Mutations in a nanobody designed against a DUF1566 protein

The target was a DUF1566 domain-containing protein from uncultured Thiodictyon sp.

Target sequence: MPIKSRKLQLDNVTGLIWEVKTADGGLRDQNNTYSWYNPDPATNGGSAGFLNFGVCTGGISCDTDGYVQAVNAQGLCGAADWRMPDPRELLSIVSNDRVSTIDLVYFPNSPAGSFVWSSSPYAGYSNAAWAVNFYDGSVNGYGKGGGVSVRLVRGGQ

Starting nanobody, numbered sequentially rather than by an antibody scheme: EVQLQASGGGLVQAGGSLRLSCAASGRTSDIYVMAWFRQAPGKEREFVTAIRWKAGATSYTDSVKGRFTISRDNAKNTVYLEMNSLKPEDTAVYYCATVTKDNRFFGLSPDDFDYWGQGTQVTVSS

Computed backbone of the complex, before any changes:
């Protein structure tokens, strides 16, 4: 039976702990979108991106940096070390046997065709970052001003 | 096709204020984002601020945050840029630009924007 109310999902193969989104209109709602923003010049690839340009709830800065800070401030499942996944981590939750790409048994509240931001700036263009298209599992550079979903992760350290 | 007309530039002393307008015409139902860019002599055109047309979300480059405010009047298909506490470094030609619904994954580069208005000169004297 699907687990639709849990807040996290352990991946037994990778040992990563993944955020499970909600459908409640709250901070972690599946329909919230975020611009890509990272103010740290050591890791942002040369452009910080778009501050607060997403469309989200919770009274936060609607960008990737603001979302990470807000989830950690709430202490989701007692943890404060949630982070953006890199592209390889996101690809590890792509379903290998489907045209549509995420297993809703393990990740409920995942709108079909969602793009999801990674932590990684796009090497060929500083105004882009890597995202995964969960409609088909492709990985491409997308402009940092785009409104895209986010799913946080812990572990891998 | 979207046509954009920017206006409201002028000469102002440091510490002063100006209000720019950008009126859109043509296929205005296609507008997704309106933005202001500026270009100082000898420099590349740079992003200043943007507003999502329907949702109203705004973003600002760091150097203007707290001094500039972008707003929109959807009934008039017009965006405004309120510029306060102007500095000589704000001297530039200001351009409005738009991203249409087909290009929703834009970045901060001028190359990401689909339609451009002619510029309006802002000059801030010391």
């Amino acid at each position: 039976m699907p687990i639709k109310s849990r807040k996290l999902q352990l991946d037994n193969v990778t040992g990563l702990i993944w955020e499970v989104k909600t459908a409640d209109g709250g901070l972690r709602d599946q329909n919230n979108t975020y611009s890509w923003y990272n103010p740290d010049p050591a890791t942002n690839g040369g452009s910080a991106g778009f501050l607060n340009f997403g469309v989200c709830t919770g009274g936060i800065s609607c960008d990737t940096d603001g979302y990470v800070q807000a989830v950690n401030a709430q202490g989701l499942c007692g943890a404060a070390d949630w982070r953006m996944p890199d592209p390889r981590e996101l690809l590890s939750i792509v379903s290998n046997d489907r045209v549509s790409t995420i297993d809703l048994v393990y990740f409920p509240n995942s709108p079909a065709g969602s793009f999801v931001w990674s932590s990684s700036p796009y090497a060929g263009y500083s105004n882009a970052a890597w995202a995964v298209n969960f409609y088909d599992g492709s990985v491409n550079g997308y402009g940092k001003g785009g409104g895209v979903s986010v799913r946080l992760v812990r572990g891998g350290q | 096709e979207v046509q954009l007309q920017a206006s409201g530039g002028g000469l102002v002393q440091a510490g002063g204020s100006l209000r720019l307008s950008c009126a859109a015409s043509g296929r205005t139902s296609d507008i997704y984002v309106m933005a202001w860019f500026r270009q100082a002599p000898g420099k590349e055109r740079e992003f200043v601020t943007a507003i999502r047309w329907k949702a109203g979300a705004t973003s600002y480059t760091d150097s203007v945050k707290g001094r500039f405010t972008i707003s929109r009047d959807n009934a008039k298909n017009t965006v405004y840029l309120e510029m306060n506490s102007l500095k000589p470094e704000d001297t530039a030609v200001y351009y409005c630009a738009t991203v249409t619904k087909d290009n929703r994954f834009f970045g901060l580069s001028p190359d990401d924007f689909d339609y451009w208005g002619q510029g309006t000169q802002v000059t801030v004297s010391s």

All structures and binding effects described here were computed, and none was measured.

Round 1. The F105→I + G107→D + L108→F variant was predicted to engage the target far less strongly than the starting design, which remained the current lead. In the binder's CDR3, F105 had rested against target Y142 and V148, with a backbone hydrogen bond to G143. Binder G107 had skimmed the target's G143–G145 stretch, and L108 had leaned on target F50. The variant could not be placed reliably, and the lost ring, new charge and added bulk were all possible causes.

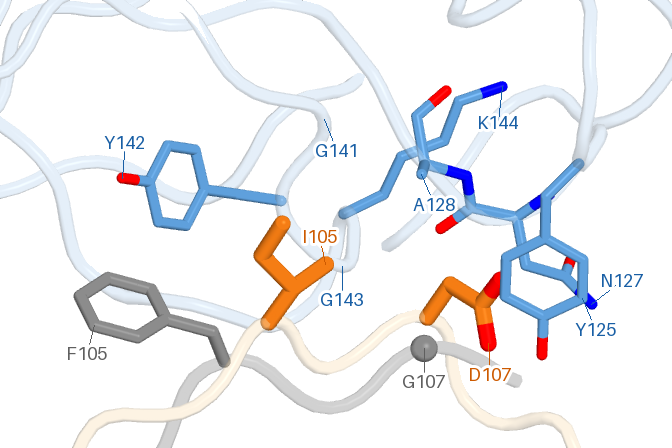
F105→I and G107→D overlaid on the lead's pose near target Y142, G143 and K144, with old side chains gray, new ones orange and target residues blue. In every panel, a dashed line is a polar contact in that particular model; the discussion ignores those that don't recur across predictions.

Round 2. Predicted binding after K54→D was weaker, so the lysine stayed. This CDR2 position made no persistent contact with the target as either lysine or aspartate. Reversing the charge might have altered the loop's shape or its longer-range electrostatics, but the contacts did not explain the loss.

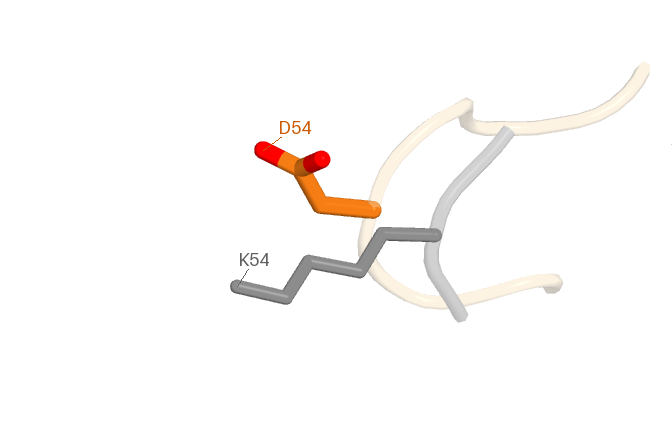
K54→D, with no target residue near enough to be drawn.

Round 3. With S59→N applied, modelled binding was reduced, and the mutation was dropped. Binder S59, in CDR2, had hydrogen-bonded to the backbone of target L51 while sitting against target F53. Asparagine can also form hydrogen bonds, but its amide reaches farther than a serine hydroxyl and may not have suited that spacing. The variant had no dependable pose in which to check this.

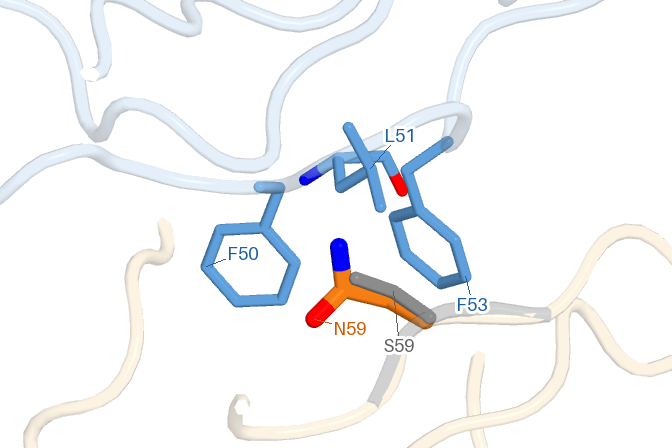
S59→N overlaid on the lead's pose beside target F50, L51 and F53.

Round 4. Computed affinity after T58→A + N103→R + F106→Y fell sharply, leaving the current lead unchanged. Binder T58 had only brushed the target, and N103 had made no lasting contact. F106, however, had nestled against target F50, F53 and G145, its backbone hydrogen-bonded to that of G145. A tyrosine hydroxyl could be costly to bury among those rings, though the variant's position was uncertain and the other mutations could have contributed.

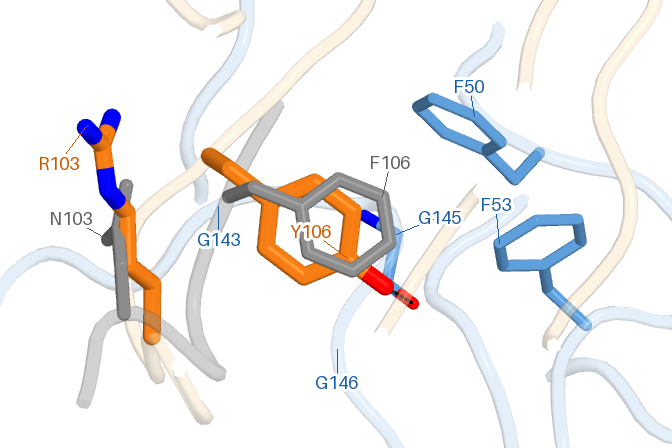
F106→Y and N103→R with target F50, F53, G143, G145 and G146.

Round 5. Applied to the current lead, F105→Y + G107→E + S109→Q was predicted to disfavor binding strongly and was not kept. These CDR3 positions had faced neighboring parts of the target: F105 lay on Y142 and V148, G107 passed by G143–G145, and S109 touched Y125. No convincing complex emerged for the variant. Every replacement was larger than the original, so crowding was a plausible cause, although no single site could be blamed.

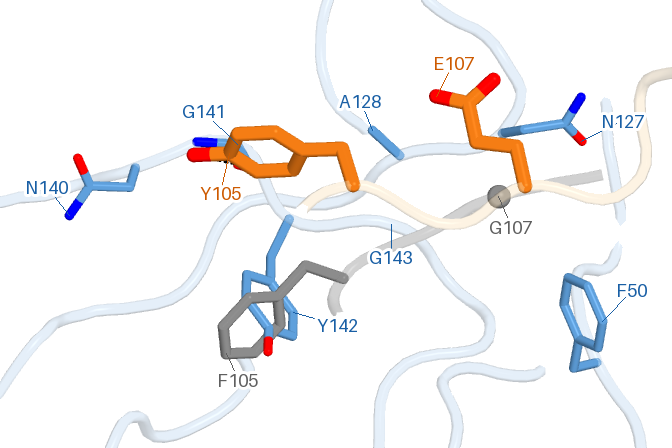
F105→Y and G107→E with target F50, N127, A128 and N140–G143.

Round 6. The I51→L + R52→F + F105→H variant was expected to engage the target much less strongly than the current lead, and was set aside. Binder R52 had lain against target F53 and hydrogen-bonded to the backbones of F53 and G145, bridging two target loops, while binder I51 had only grazed F53. A phenylalanine side chain cannot make those bonds, and histidine at 105 would offer target Y142 and V148 a more polar partner. Either could have mattered, but the new contacts could not be established.

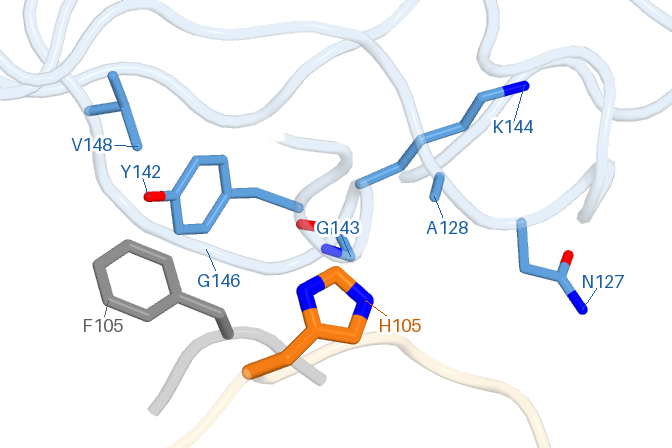
F105→H overlaid on the lead's pose near target Y142, G143 and V148.

Round 7. Binding after S59→I was computed to be much weaker, and serine was retained. Isoleucine removed the hydroxyl suited to bonding with the target L51 backbone and put a branched hydrocarbon in its place, leaving the binder without a well-defined pose. The loss exceeded that with asparagine, suggesting that this spot beside target F53 favored a side chain both small and polar.

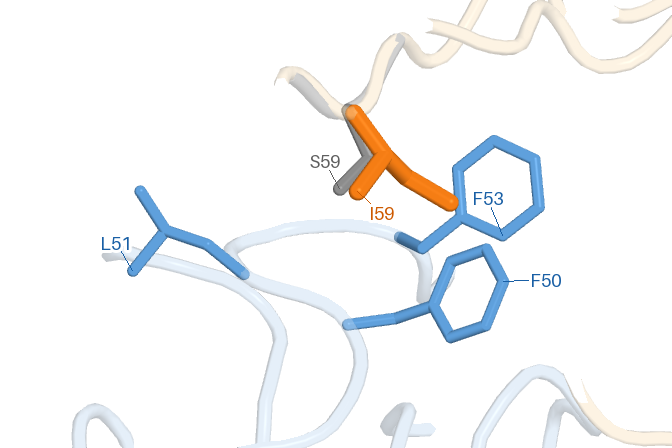
S59→I overlaid on the lead's pose beside target F50, L51 and F53.

Round 8. With F106→Y + L108→G + D112→E applied, predicted binding was reduced, and the current lead stood. Binder F106 and L108 had both covered target F50, and binder D112 had hydrogen-bonded to target Y125. Glycine removed a nonpolar side chain, while glutamate kept the charge on a longer arm. The variant's placement was unreliable. Tyrosine at 106 had now appeared in two weaker variants, though in neither was it tested alone.

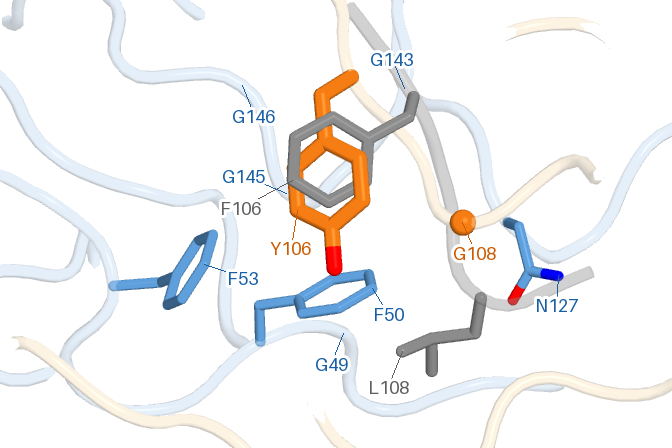
F106→Y and L108→G with target G49, F50, F53, N127 and G145.

Round 9. Predicted affinity after V33→T + I51→D + F106→L was greatly reduced, and none of the mutations was kept. All three binder residues had met target F53: V33 from CDR1, I51 marginally from CDR2 and F106 from CDR3. The variant gave no trustworthy pose. Making two of them polar and taking the ring from the third probably spoiled the hydrophobic surroundings of F53, and aspartate at 51 might also have disturbed the nanobody's own core.

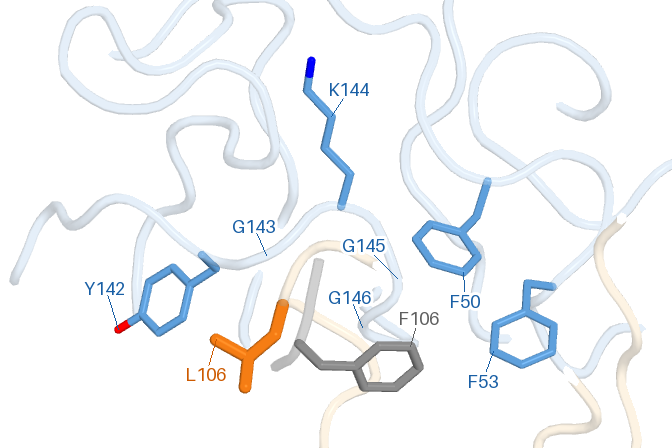
F106→L overlaid on the lead's pose near target F50, F53 and Y142–G146.

Round 10. Applied to the current lead, A50→I strongly disfavored binding in the model and was discarded. The methyl group of binder A50, in CDR2, had sat directly against target F53. Isoleucine kept the hydrophobic character, yet no clear binding arrangement was found. The likeliest reading was that the target ring already filled the available space.

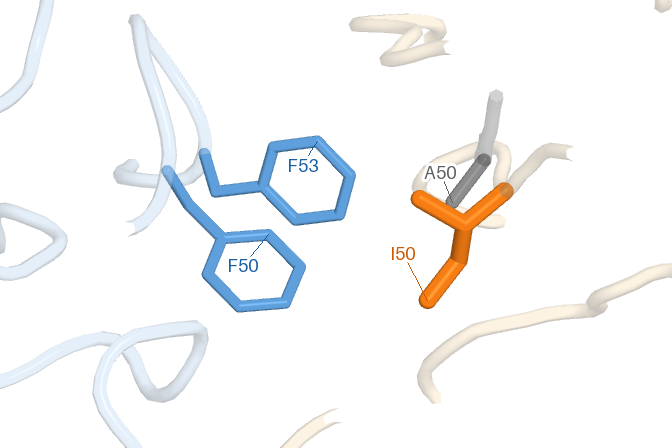
Binder A50→I with target F50 and F53.

Round 11. The A50→W variant was predicted to engage the target far less strongly than the current lead, so alanine stayed. An indole could in principle stack with target F53, which the alanine had touched, but no credible pose supported that. With both an aliphatic and an aromatic replacement faring badly, size appeared to be the constraint at binder position 50.

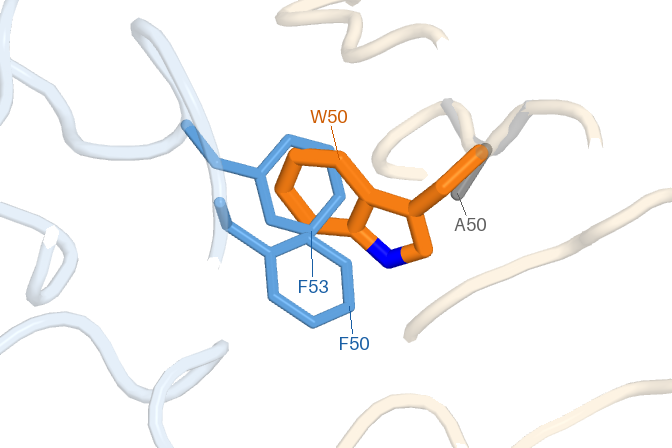
Binder A50→W overlaid on the lead's pose beside target F50 and F53.

Round 12. Modelled binding after G107→P was much weaker, and the mutation was rejected. Binder G107 had made only glancing contact with target F50, N127 and G143–G145, but its neighbors F105 and F106 both formed backbone hydrogen bonds to that last segment. Proline adds bulk and restricts the backbone, either of which could have broken the pairing. Where the variant would sit remained unresolved.

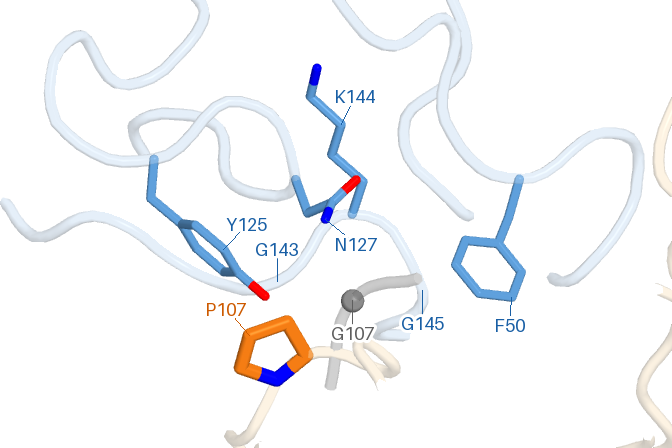
G107→P overlaid on the lead's pose near target F50, N127 and G143–G145.

Round 13. With I51→L + G107→K + L108→I applied, binding was predicted to be greatly reduced, and the current lead was unchanged. The swaps at binder 51, near target F53, and at 108, on target F50, altered only side-chain branching. Lysine at 107 put a long, charged chain where glycine had passed close to target K144. That made it the main suspect, although the combined mutations and the lack of a reliable pose left the question open.

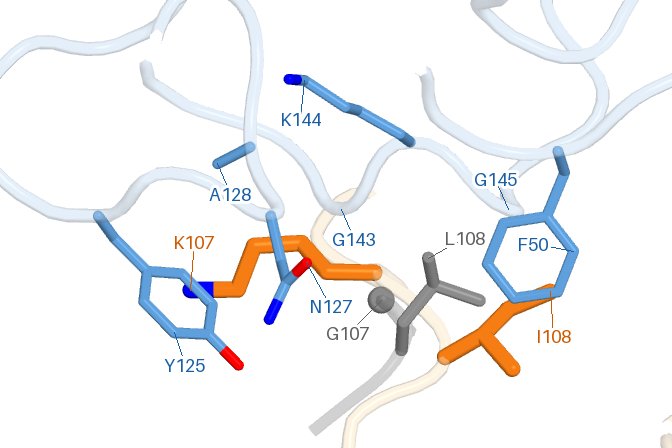
L108→I and G107→K overlaid on the lead's pose near target F50, N127 and K144.

Round 14. Computed affinity after R104→T + L108→G + S109→K was lower, so these mutations were also dropped. Binder R104 had just reached target G146, whereas L108 and S109 had rested on target F50 and Y125, respectively. The new contacts were uncertain. As in round 8, glycine at 108 may have uncovered F50 and loosened CDR3, but its effect could not be separated from the others.

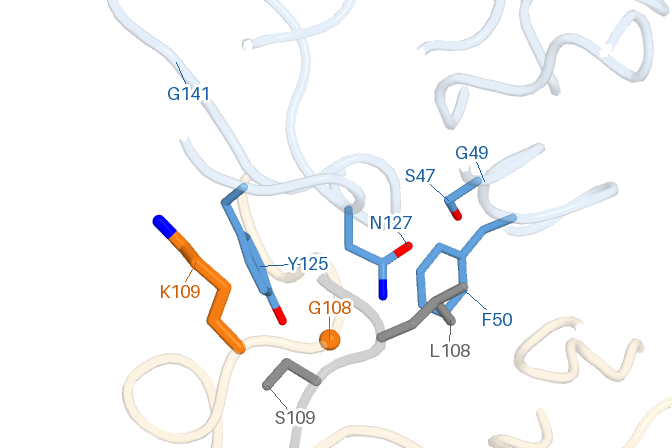
L108→G and S109→K with target G49, F50, Y125 and N127.

Round 15. Applied alone to the current lead, G107→D was predicted to disfavor binding heavily, and glycine was kept. This isolated a mutation from round 1 and showed that it sufficed for a large loss, again without a settled pose. Acidic, basic and proline replacements had all accompanied large losses. A lack of room beside target N127 and G143–G145, or a need for glycine's backbone freedom, fitted that pattern better than charge did.

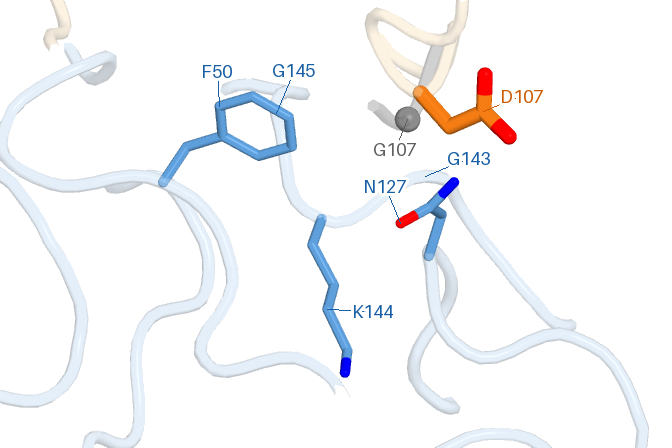
G107→D with target F50, N127 and G143–G145.

Round 16. The R52→K + T58→A + D112→H variant was computed to engage the target far less strongly than the current lead and was not carried forward. Lysine kept the charge of binder R52 but lacked the broad guanidinium group suited to bridging the target F53 and G145 backbones. Histidine at 112 may have lost the hydrogen bond to target Y125, while binder T58 had been peripheral. The variant could not be positioned with confidence, so these explanations stayed tentative.

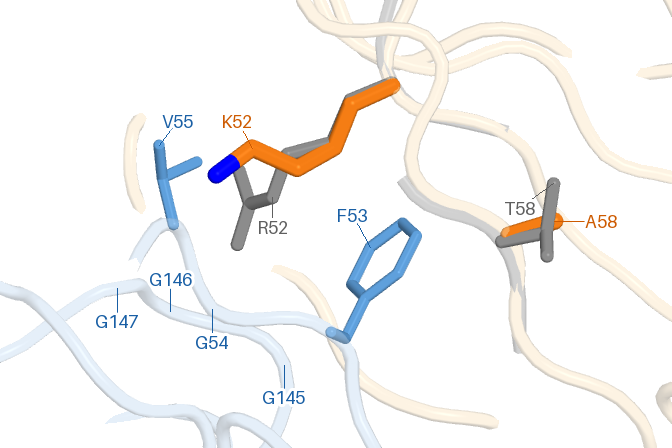
R52→K and T58→A overlaid on the lead's pose near target F53–V55 and G145–G147.

Round 17. Predicted binding after T100→L + L108→P + D111→G was stronger, and this variant became the current lead. Binder P108 kept the leucine's contact with target F50 and also reached target N127. Elsewhere, binder S109 gained a hydrogen bond to N127, and binder S59 came against F50. Positions 100 and 111 had no persistent target contact before or after. Proline may have steadied CDR3 while preserving a nonpolar face for F50, but the other two mutations could also have reshaped the loop, so the credit belonged to the set.

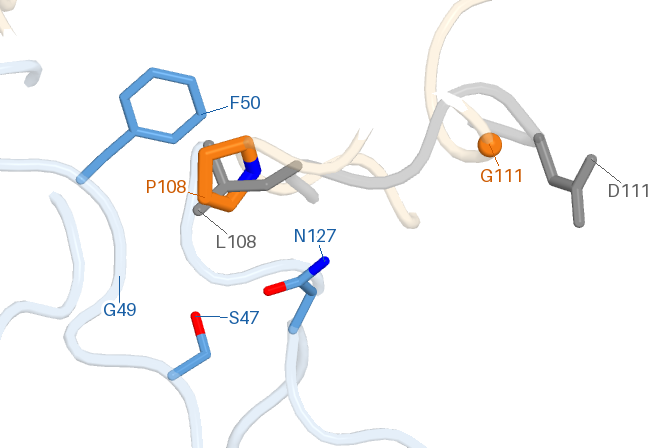
L108→P and D111→G with target S47, G49, F50 and N127.

Round 18. With F105→W applied to the new lead, modelled binding was enhanced, and the mutation was kept. In that lead, binder F105 had lain against target G141 and Y142. Tryptophan retained G141 and traded Y142 for target Y122 and A128. Its larger ring system presumably spanned a patch that phenylalanine could not cover. Isoleucine, tyrosine and histidine had appeared here only alongside other mutations, so their losses had not shown this position to be intolerant of change.

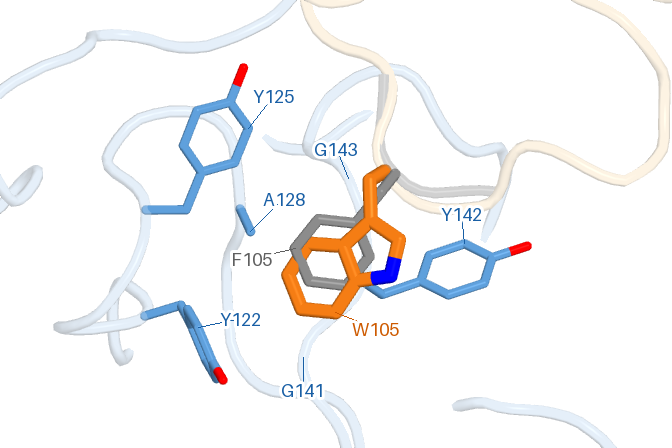
F105→W with target Y122, Y125, A128 and G141–G143.

The best design overall carried T100→L + F105→W + L108→P + D111→G, all in CDR3. It was predicted to bind far better than the starting nanobody, with moderate confidence in the modelled interface.

Final sequence: EVQLQASGGGLVQAGGSLRLSCAASGRTSDIYVMAWFRQAPGKEREFVTAIRWKAGATSYTDSVKGRFTISRDNAKNTVYLEMNSLKPEDTAVYYCATVLKDNRWFGPSPGDFDYWGQGTQVTVSS

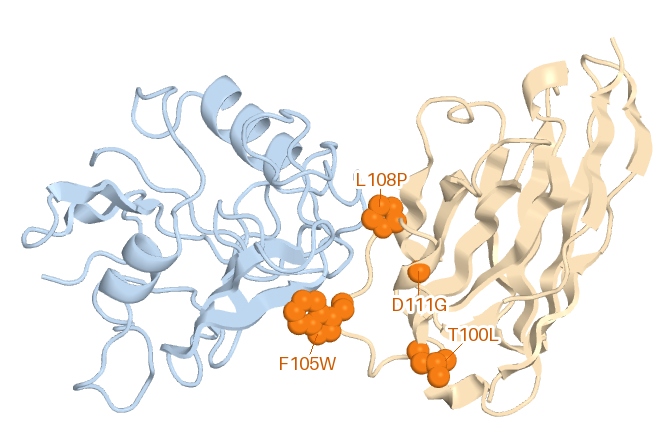
The whole final complex, with the target pale blue, the binder pale orange and the side chains that differ from the start as orange spheres.

Taken together, the predictions favored a binder that enclosed target F50 and F53 without crowding them. In the final model, binder V33, F47, A50, S59, F106 and P108 surrounded those rings. Position 50 did best with the small alanine, and position 59 with a serine able to bond to the target L51 backbone. Arginine at binder 52 bridged the target F53 and G145 backbones, and phenylalanine at 106 touched both target rings, although the case for these two rested on contacts and combined mutations.

Along target G143–G145, the models favored close backbone pairing, finally supplied by binder R104 and F106, with glycine retained at 107. They preferred a large aromatic at binder 105, reaching target Y122 and A128, and a loop carrying P108 together with L100 and G111. Short polar side chains at binder S109 and D112 supplied hydrogen bonds to target N127 and, for D112, Y125. The clearest things to avoid were bulk at binder 50, a larger or nonpolar residue at 59 and replacement of G107. Aspartate at binder 54 was also disfavored, for reasons the contacts did not reveal.